# Editing a nanobody against a bacterial PadR-type regulator

Target, a bacterial transcription regulator with a PadR N-terminal domain: MRIESDLMRGAGPTAVLKLLDHRHMYGYELVDALAARTDGVLAMGQSTLYPLLYNLEAKGFIEGAWEKAESGRERKYYRLTATGRKRLADETAQWQRLAGAMKEIGVLPLLAGVMA

Starting nanobody: QVQLQESGGGLVQPGGSLRLSCAASGDISSFGMVGWYRQAPGHQRELVAVKFKDEGTIYTESVKGRFTISRDNARKMVYLQMNSLKPEDTAVYYCNAMKADRSDDDDDADFYWGQGTQVTVSS

Computed backbone of the complex, before any changes:
């Protein structure tokens, strides 16, 4: 199940910041986690994910470090910065506020799966 | 395998300009990303600029408005025009390119690096 690109542009960065909140990951791990953790709703391929990651890095919300994998190939691992943790907190509050508003209007159910 | 070789580094005074060139040994037109990183002594490599094949261009904040990345696929070249140079721009600059890995055995994109070119900004 795929969501529209406008919604992905809003949700994708927040989801990536949240995944990195607990540990560093490289690009493939993020691709896999986005697909697995959201039943494919926020899945994105490398061609979509890397521009998103580089934009977050350029804004100072995440930082990359180059490490050699066991195969000898270099991997770019990402982790949140202090600024990124603050941004994630702000975005979390915004998503909670938006979700509350959508519940009030009836787009989202007030109780999960019980709205009739 | 694509090999990348940088040139155009050197010593320049603050406020000066340099143009870095990166020659690729093979076709880079299908690569999803080309870019420049830099590394000052005692620091990790940091992103300077990237240009995506089908997306826009991203610059780190400290260089926005001063640096311009470009690519010439026909000549197999990547460039970094650096204007209004500052002492904090002093670093080894590395050309970089990314090819997405589609192998079932691999778990990330292939990244290609040049050997680096020194840029020194001092009076």
């Amino acid at each position: 199940m795929r969501i529209e690109s406008d919604l992905m542009r809003g949700a994708g960065p927040t989801a990536v910041l949240k995944l990195l909140d607990h540990r560093h990951m490289y690009g493939y791990e993020l691709v896999d986690a986005l697909a697995a953790r959201t039943d494919g709703v926020l899945a994105m391929g490398q061609s979509t994910l890397y521009p998103l990651l580089y934009n977050l890095e350029a804004k100072g919300f995440i930082e990359g470090a180059w490490e050699k994998a066991e195969s000898g190939r270099e991997r770019k691992y990402y982790r949140l910065t202090a600024t990124g943790r603050k941004r994630l907190a702000d975005e979390t509050a915004q998503w909670q506020r938006l979700a509350g508003a959508m519940k009030e209007i009836g787009v989202l159910p007030l109780l999960a799966g019980v709205m009739a | 395998q694509v090999q990348l070789q940088e040139s155009g580094g050197g010593l320049v005074q603050p406020g000066g300009s340099l143009r870095l060139s990166c020659a690729a040994s093979g076709d880079i037109s299908s690569f999803g990303m080309v870019g420049w990183y830099r590394q000052a002594p005692g620091h990790q490599r940091e992103l300077v600029a990237v240009k995506f094949k089908d997306e826009g261009t991203i610059y780190t904040e400290s260089v926005k408005g001063r640096f311009t990345i470009s690519r010439d696929n026909a000549r197999k070249m990547v460039y970094l025009q650096m204007n209004s140079l500052k002492p904090e721009d002093t670093a080894v600059y590395y050309c970089n390119a990314m090819k997405a890995d589609r192998s079932d055995d691999d778990d990330d994109a292939d990244f290609y690096w040049g050997q680096g070119t020194q840029v020194t900004v001092s009076s």

The site combined a helical face on the target (Gln46, Ser47, Tyr50, Pro51, Tyr54) with nearby strands (Trp66, Arg73 through Lys76). The binder's CDR2 and framework gathered around target Tyr54, while its acidic CDR3 reached target Arg73 and Arg75. Numbering is sequential along each chain, with no antibody scheme. All structures and binding effects were computed, not measured.

## Arginine in place of Asp107

Binder Asp107, in CDR3, formed a salt bridge with target Arg75. With arginine there, predicted binding remained comparable. The new side chain packed against and hydrogen-bonded to target Tyr28, perhaps offsetting the lost bridge. The starting design remained the current lead.

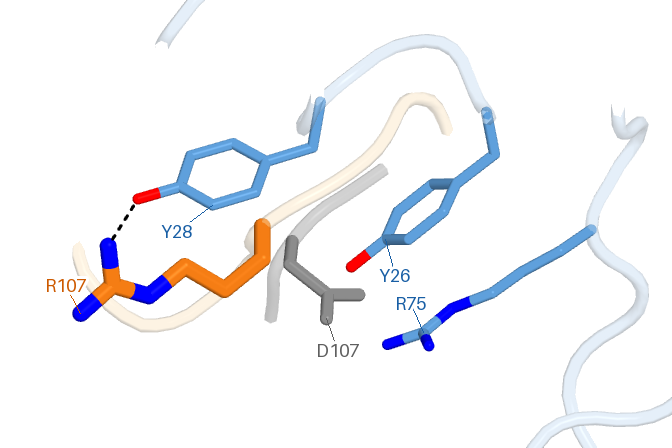
Arginine (orange) in place of binder Asp107 (gray), with target Tyr26, Tyr28 and Arg75 (blue). Dashes in these pictures mark polar contacts in a single prediction; some don't hold up in repeat predictions, and the text doesn't count them.

## Phenylalanine in place of Ala100

Binder Ala100, in CDR3, had no consistent target contact. For the phenylalanine mutant, predicted binding was higher. The ring lay against target Gln46, Ser47 and Tyr50, probably covering helical surface that a methyl group could not reach. This mutant became the current lead.

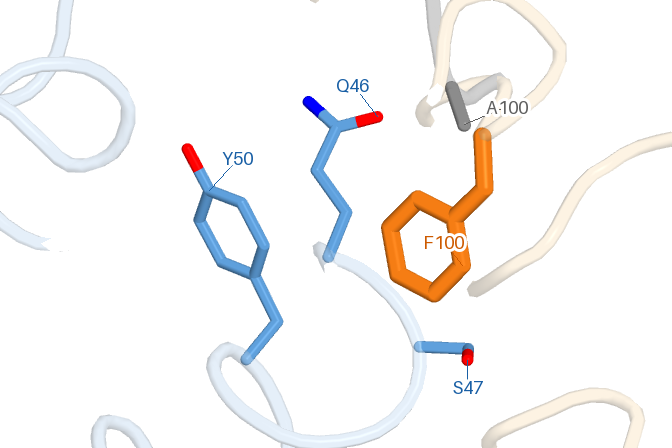
Phenylalanine in place of binder Ala100, with target Gln46, Ser47 and Tyr50.

## Asparagine in place of Phe52, valine in place of Phe100

Binder Phe52, in CDR2, rested on target Tyr50, Pro51 and Tyr54, and Phe100 on target Gln46, Ser47 and Tyr50. This mutant was predicted to bind less avidly than the current lead. Asn52 made no lasting contact, and Val100 reached only target Gln46. Lost aromatic packing was the likely cause, though the edits' effects could not be separated.

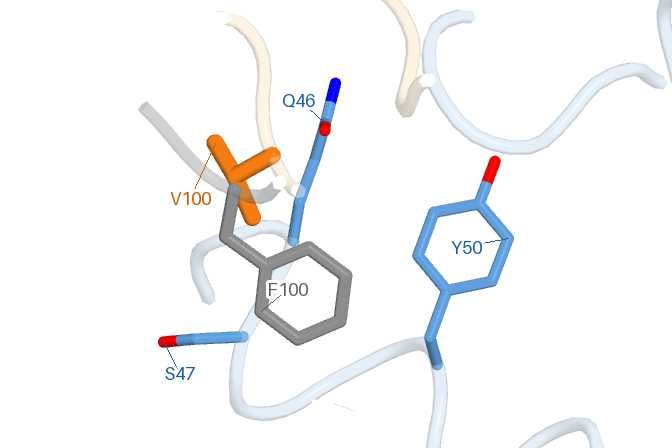
Valine in place of binder Phe100, with target Gln46, Ser47 and Tyr50.

## Valine in place of Asp106

Binder Asp106, in CDR3, only grazed target Tyr28. With valine, the modelled interface bound no differently. Valine was just as marginal a contact, and the edit was dropped.

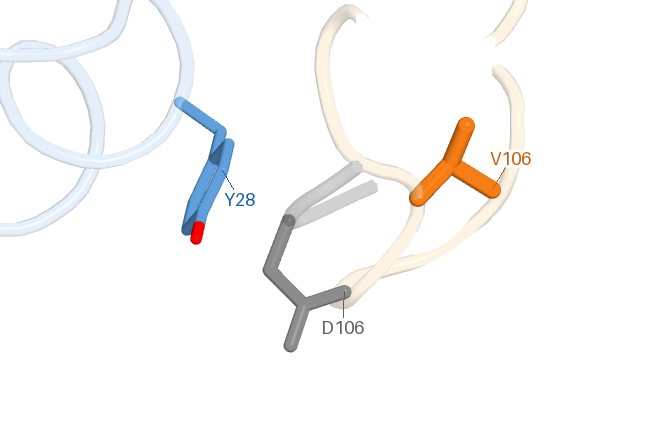
Valine in place of binder Asp106, with target Tyr28.

## Tyrosine in place of Ile58

Binder Ile58, in CDR2, packed against target Tyr54 and Asn55. If tested, the tyrosine mutant would be expected to come out behind the current lead. It kept target Asn55 but lost Tyr54, suggesting that a compact branched chain fitted here better than a long, flat ring.

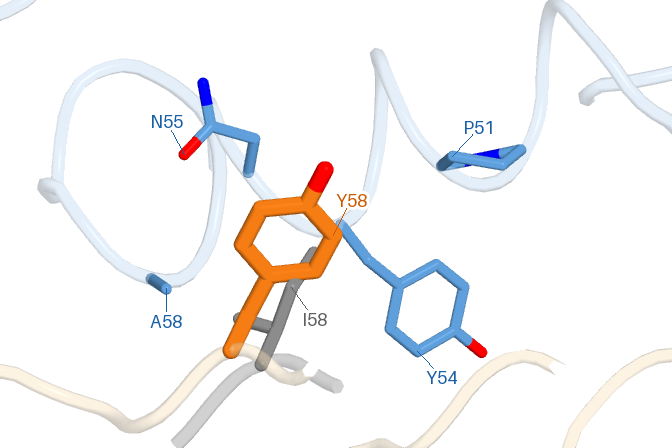
Tyrosine in place of binder Ile58, with target Pro51, Tyr54, Asn55 and Ala58.

## Valine in place of both Phe100 and Asp108

Binder Phe100 covered target Gln46, Ser47 and Tyr50. Binder Asp108, in CDR3, hydrogen-bonded to target Tyr50 and the Gly27 backbone, and leaned on target Arg75. Predicted binding deteriorated. The pose shifted, with Val100 touching only target Gln46 and Val108 meeting target Tyr28. Valine supplies neither a broad ring nor side-chain hydrogen bonds, so either edit could have contributed.

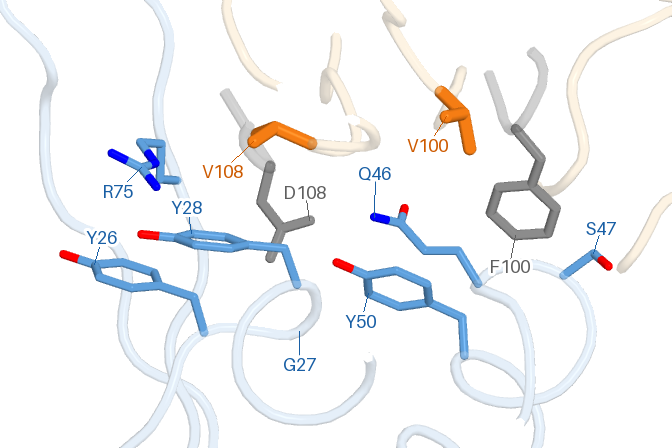
Valines in place of binder Phe100 and Asp108, with target Tyr26, Gly27, Tyr28, Gln46, Ser47, Tyr50 and Arg75.

## Valine in place of Phe111

Binder Phe111, in CDR3, sat against target Trp66 and Lys76. For the valine mutant, computed binding was steady. Valine kept only target Trp66, so the Lys76 contact seemed dispensable in this design. Phenylalanine was retained.

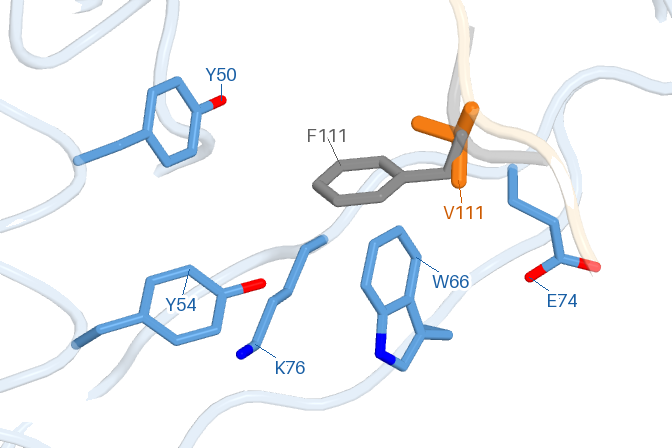
Valine in place of binder Phe111, with target Tyr50, Tyr54, Trp66, Glu74 and Lys76.

## Glutamate in place of Asp106

Binder Asp106 lay at the fringe of target Tyr28. The glutamate mutant was predicted to bind about as well as the current lead. The longer acid found no regular partner and was not kept.

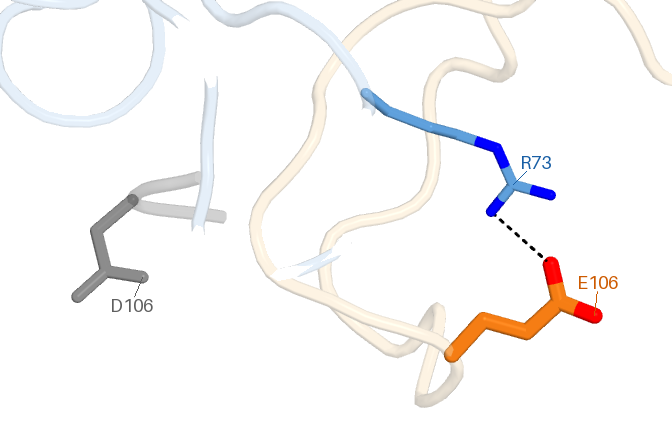
Glutamate in place of binder Asp106, with target Arg73 and the old binder overlaid on the new pose.

## Aspartate in place of Glu55

Binder Glu55, in CDR2, touched target Pro51. With aspartate, the modelled interface bound much as before. The shorter chain lost that contact, which apparently contributed little. Glutamate stayed.

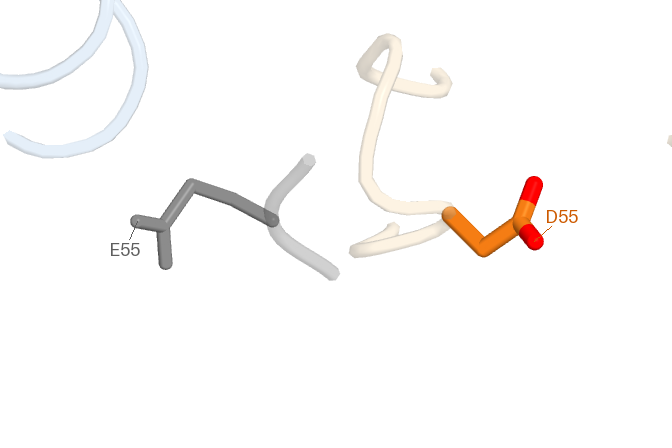
Aspartate in place of binder Glu55, with the old binder overlaid on the new pose and no target residue near enough to draw.

## Threonine in place of Asp106

Binder Asp106 made only its glancing contact with target Tyr28. If tested, the threonine mutant should come out level with the current lead, by prediction. Threonine also just brushed that ring and was dropped. Acidic, polar and nonpolar residues had fared alike here, probably because the position was so peripheral.

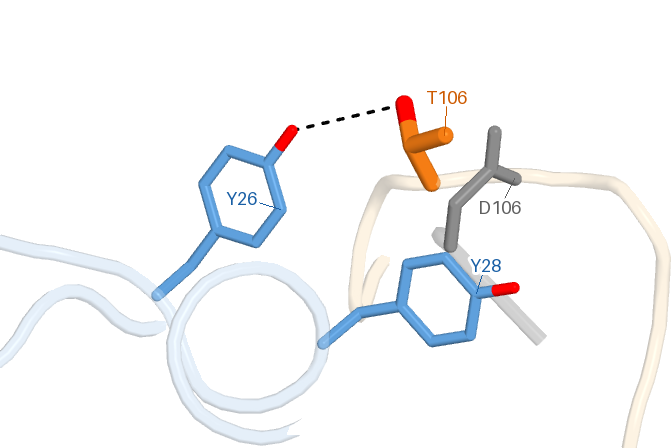
Threonine in place of binder Asp106, with target Tyr26 and Tyr28.

## Serine in place of Met98

Binder Met98, in CDR3, packed against target Tyr50. With serine, predicted binding remained comparable. Serine fell short of the target, but binder Phe111 regained target Tyr50 and binder Asp107 bridged to target Arg75, possibly compensating. Methionine was retained.

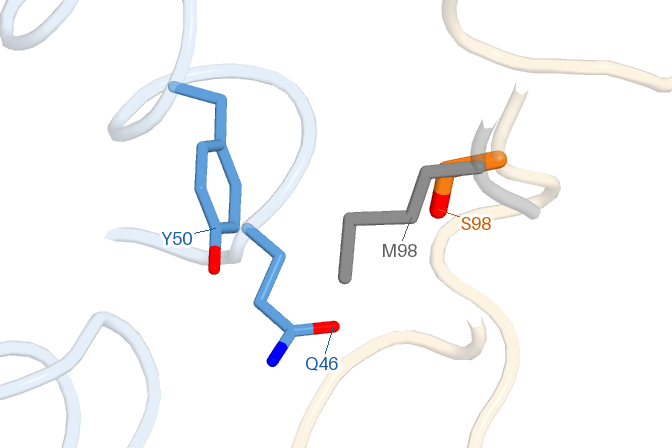
Serine in place of binder Met98, with target Gln46 and Tyr50.

## Alanine in place of Asp101, proline in place of Ala109

In CDR3, binder Asp101 had no stable contact, and Ala109 touched target Arg75. For this mutant, predicted binding was higher. Ala101 made a backbone hydrogen bond to target Gln46. Pro109 packed against target Gln46 and Tyr50 and made a backbone hydrogen bond to target Arg73. Binder Asp107 also engaged target Gln46 and Arg73. Proline's rigidity and the removal of a charge may both have helped seat the loop, but neither edit was tried alone. This mutant became the current lead.

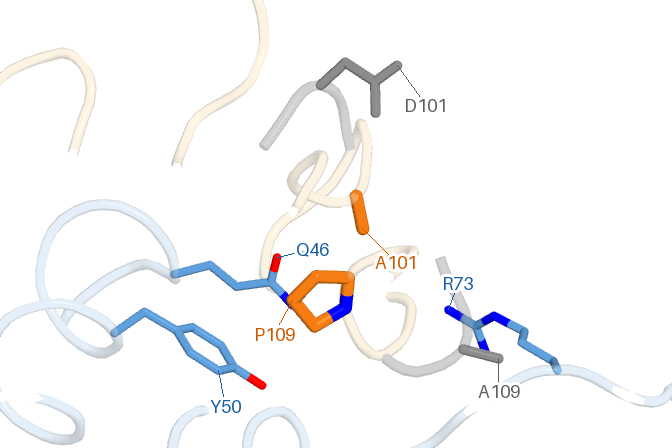
Alanine in place of binder Asp101 and proline in place of Ala109, with target Gln46, Tyr50 and Arg73 and the old binder overlaid on the new pose.

## Isoleucine in place of Phe52, lysine in place of Met98, glutamine in place of Asp110

Binder Phe52 covered target Tyr50, Pro51 and Tyr54, Met98 touched target Tyr50, and CDR3's Asp110 formed a salt bridge with target Arg73. This mutant was predicted to bind far less avidly than the current lead. No reliable pose emerged, so new contacts could not be read. Losing a ring, placing a charge beside target Tyr50 and neutralizing the acid were all plausible causes.

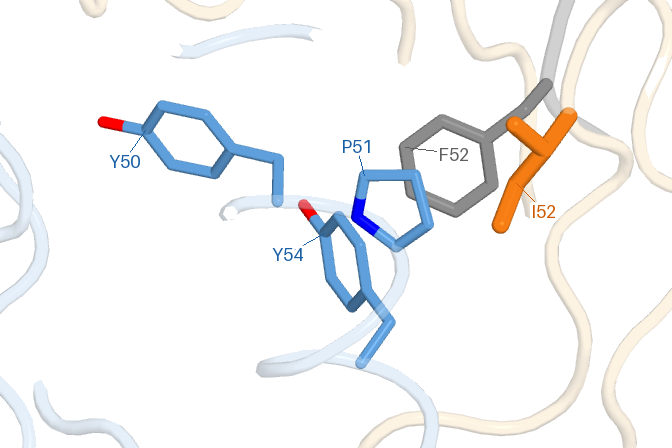
Isoleucine in place of binder Phe52, with target Tyr50, Pro51 and Tyr54.

## Phenylalanine in place of Pro109, glutamine in place of Asp110

Binder Pro109 touched target Gln46 and Tyr50 and bonded through its backbone to target Arg73, the salt-bridge partner of binder Asp110. With both replaced, the modelled interface bound worse. Phe109 spread across target Gly27, Tyr28, Gln46 and Tyr50 but lacked the backbone bond, and Gln110 only hydrogen-bonded to target Arg73. Binder Asp107 and Asp108 also lost polar contacts. The extra packing apparently could not replace that network.

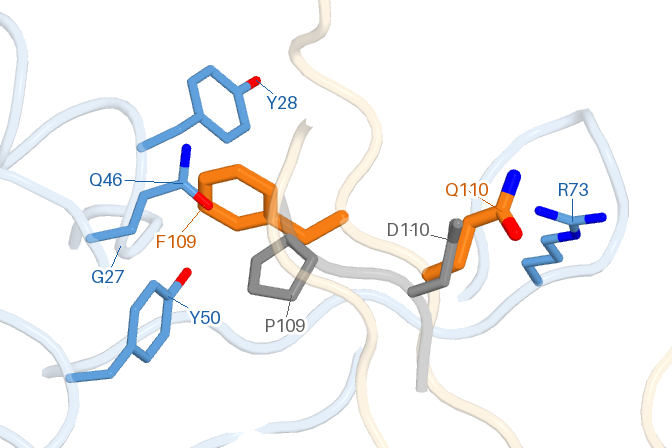
Phenylalanine in place of binder Pro109 and glutamine in place of Asp110, with target Gly27, Tyr28, Gln46, Tyr50 and Arg73.

## Proline in place of Asp105, arginine in place of Asp107, glutamate in place of Asp110

In CDR3, binder Asp105 had no regular partner, while Asp107 and Asp110 both paired with target Arg73. Asp107 also made a backbone bond to target Gln46. If tested, this mutant would be expected to finish level with the current lead. Pro105 stayed clear of the target, and Glu110 preserved its salt bridge. Arg107 kept the backbone bond, packed against target Tyr28 and paired with target Asp32, perhaps offsetting the backbone bonds to target Arg73 lost by binder Asp108 and Pro109. None of the edits was kept.

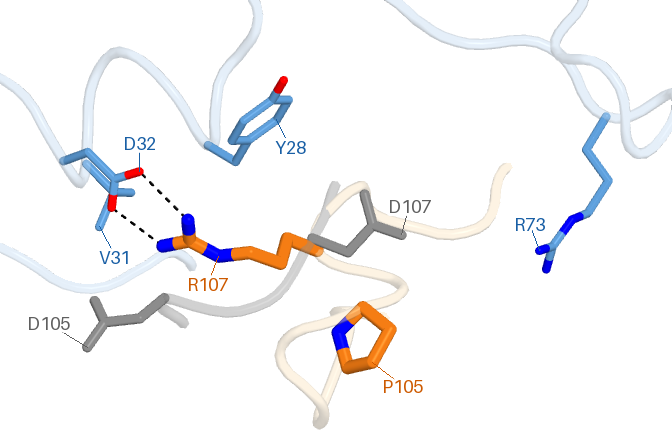
Proline in place of binder Asp105 and arginine in place of Asp107, with target Tyr28, Val31, Asp32 and Arg73.

## Leucine in place of Phe111

Binder Phe111 still lay against target Trp66 and Lys76. With leucine, predicted binding deteriorated. Leucine kept only target Trp66, but so had valine, without penalty, in an earlier design. That loss alone therefore did not explain the result. The edit may have disturbed the loop, since binder Asp107 lost its bridge to target Arg73 and binder Asp108 its bond to the target Tyr28 backbone.

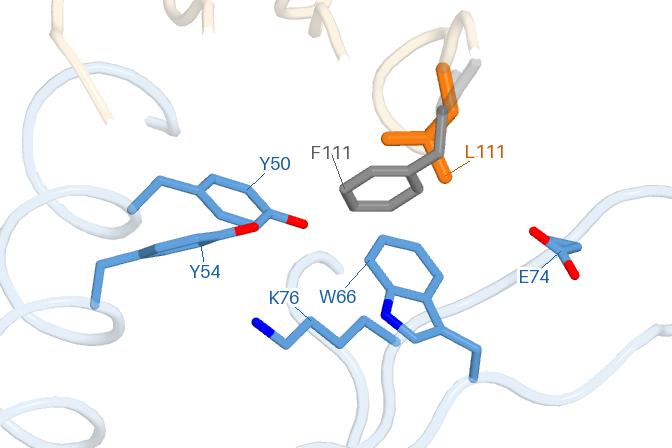
Leucine in place of binder Phe111, with target Tyr50, Tyr54, Trp66, Glu74 and Lys76.

## Isoleucine in place of Gly56, serine in place of Asp104, tyrosine in place of Phe111

Binder Gly56, in CDR2, had no persistent contact. In CDR3, Asp104 skimmed target Gln46, and Phe111 met target Trp66 and Lys76. For this mutant, predicted binding was higher. Ile56 and neighboring binder Ile58 both reached target Pro51, Ser104 made no lasting contact, and Tyr111 preserved phenylalanine's contacts. Binder Glu61 gained a backbone-to-backbone bond with target Ala58, while binder Asp107 and Pro109 let go of target Gln46. Nonpolar cover for target Pro51 was a plausible benefit, although no edit was isolated. This mutant became the current lead.

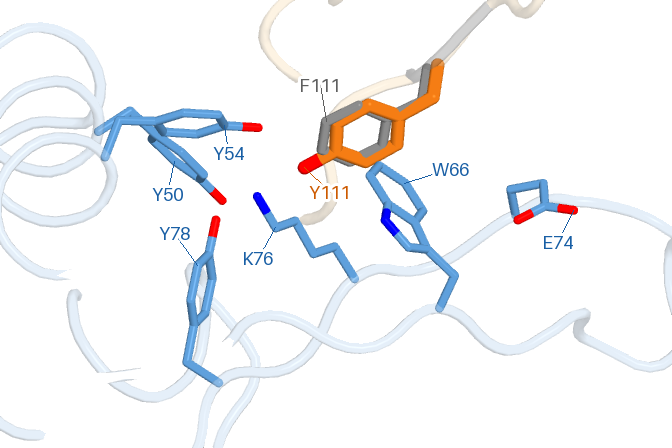
Tyrosine in place of binder Phe111, with target Tyr50, Tyr54, Trp66, Glu74, Lys76 and Tyr78.

## Leucine in place of Asp108, threonine in place of Pro109

Binder Asp108 packed against target Tyr28 and formed a salt bridge with target Arg75, while Pro109 rested on target Tyr50. Both made backbone bonds to target Arg73. This mutant was predicted to bind less avidly than the current lead. Leu108 had no consistent contact, and Thr109 only brushed target Gln46 and Tyr50. Removing the charge and the rigid ring together probably loosened this stretch, and both edits were dropped.

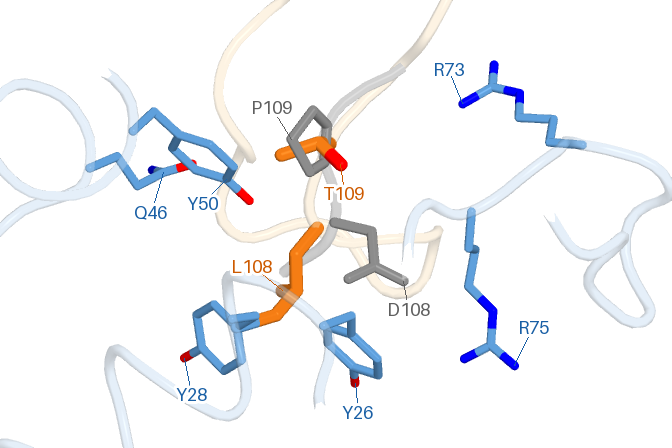
Leucine in place of binder Asp108 and threonine in place of Pro109, with target Tyr26, Tyr28, Gln46, Tyr50, Arg73 and Arg75.

## The final design and the target's preferences

The best design overall: QVQLQESGGGLVQPGGSLRLSCAASGDISSFGMVGWYRQAPGHQRELVAVKFKDEITIYTESVKGRFTISRDNARKMVYLQMNSLKPEDTAVYYCNAMKFARSSDDDDPDYYWGQGTQVTVSS

It carried Ile56, Phe100, Ala101, Ser104, Pro109 and Tyr111. It was predicted to bind far better than the starting nanobody, with a confidently modelled interface.

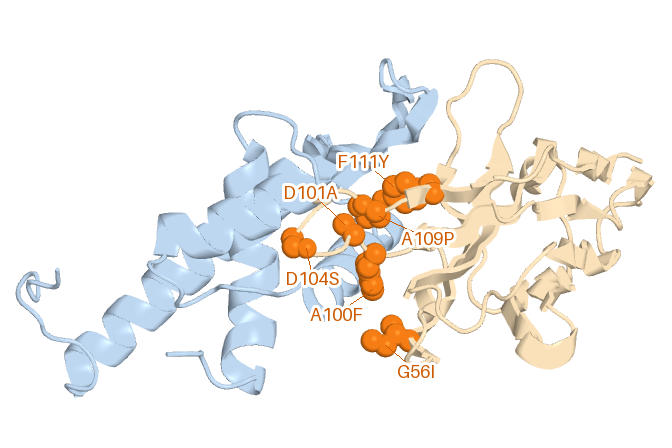
The final complex, with the target pale blue, the binder pale orange and the changed side chains as orange spheres.

The predictions favored nonpolar cover for the target's helical face: aromatic rings at binder 52 and 100, flanking target Tyr50, and isoleucines at binder 56 and 58 over target Pro51. Phe100 was the only gain traced to a single edit. Binder Met33, Tyr37, Leu47 and Val50 surrounded target Tyr54 but were never varied.

Along the strands, the predictions favored acids at binder 108 and 110 facing target Arg75 and Arg73, proline at binder 109, and an aromatic ring at binder 111 against target Trp66 and Lys76. Binder 106 tolerated varied chemistry, and binder 107 accepted either charge. The predictions argued against tyrosine at binder 58, leucine at 111, and combinations that removed the rings at 52 or 100 or stripped the acids and proline from positions 108 to 110.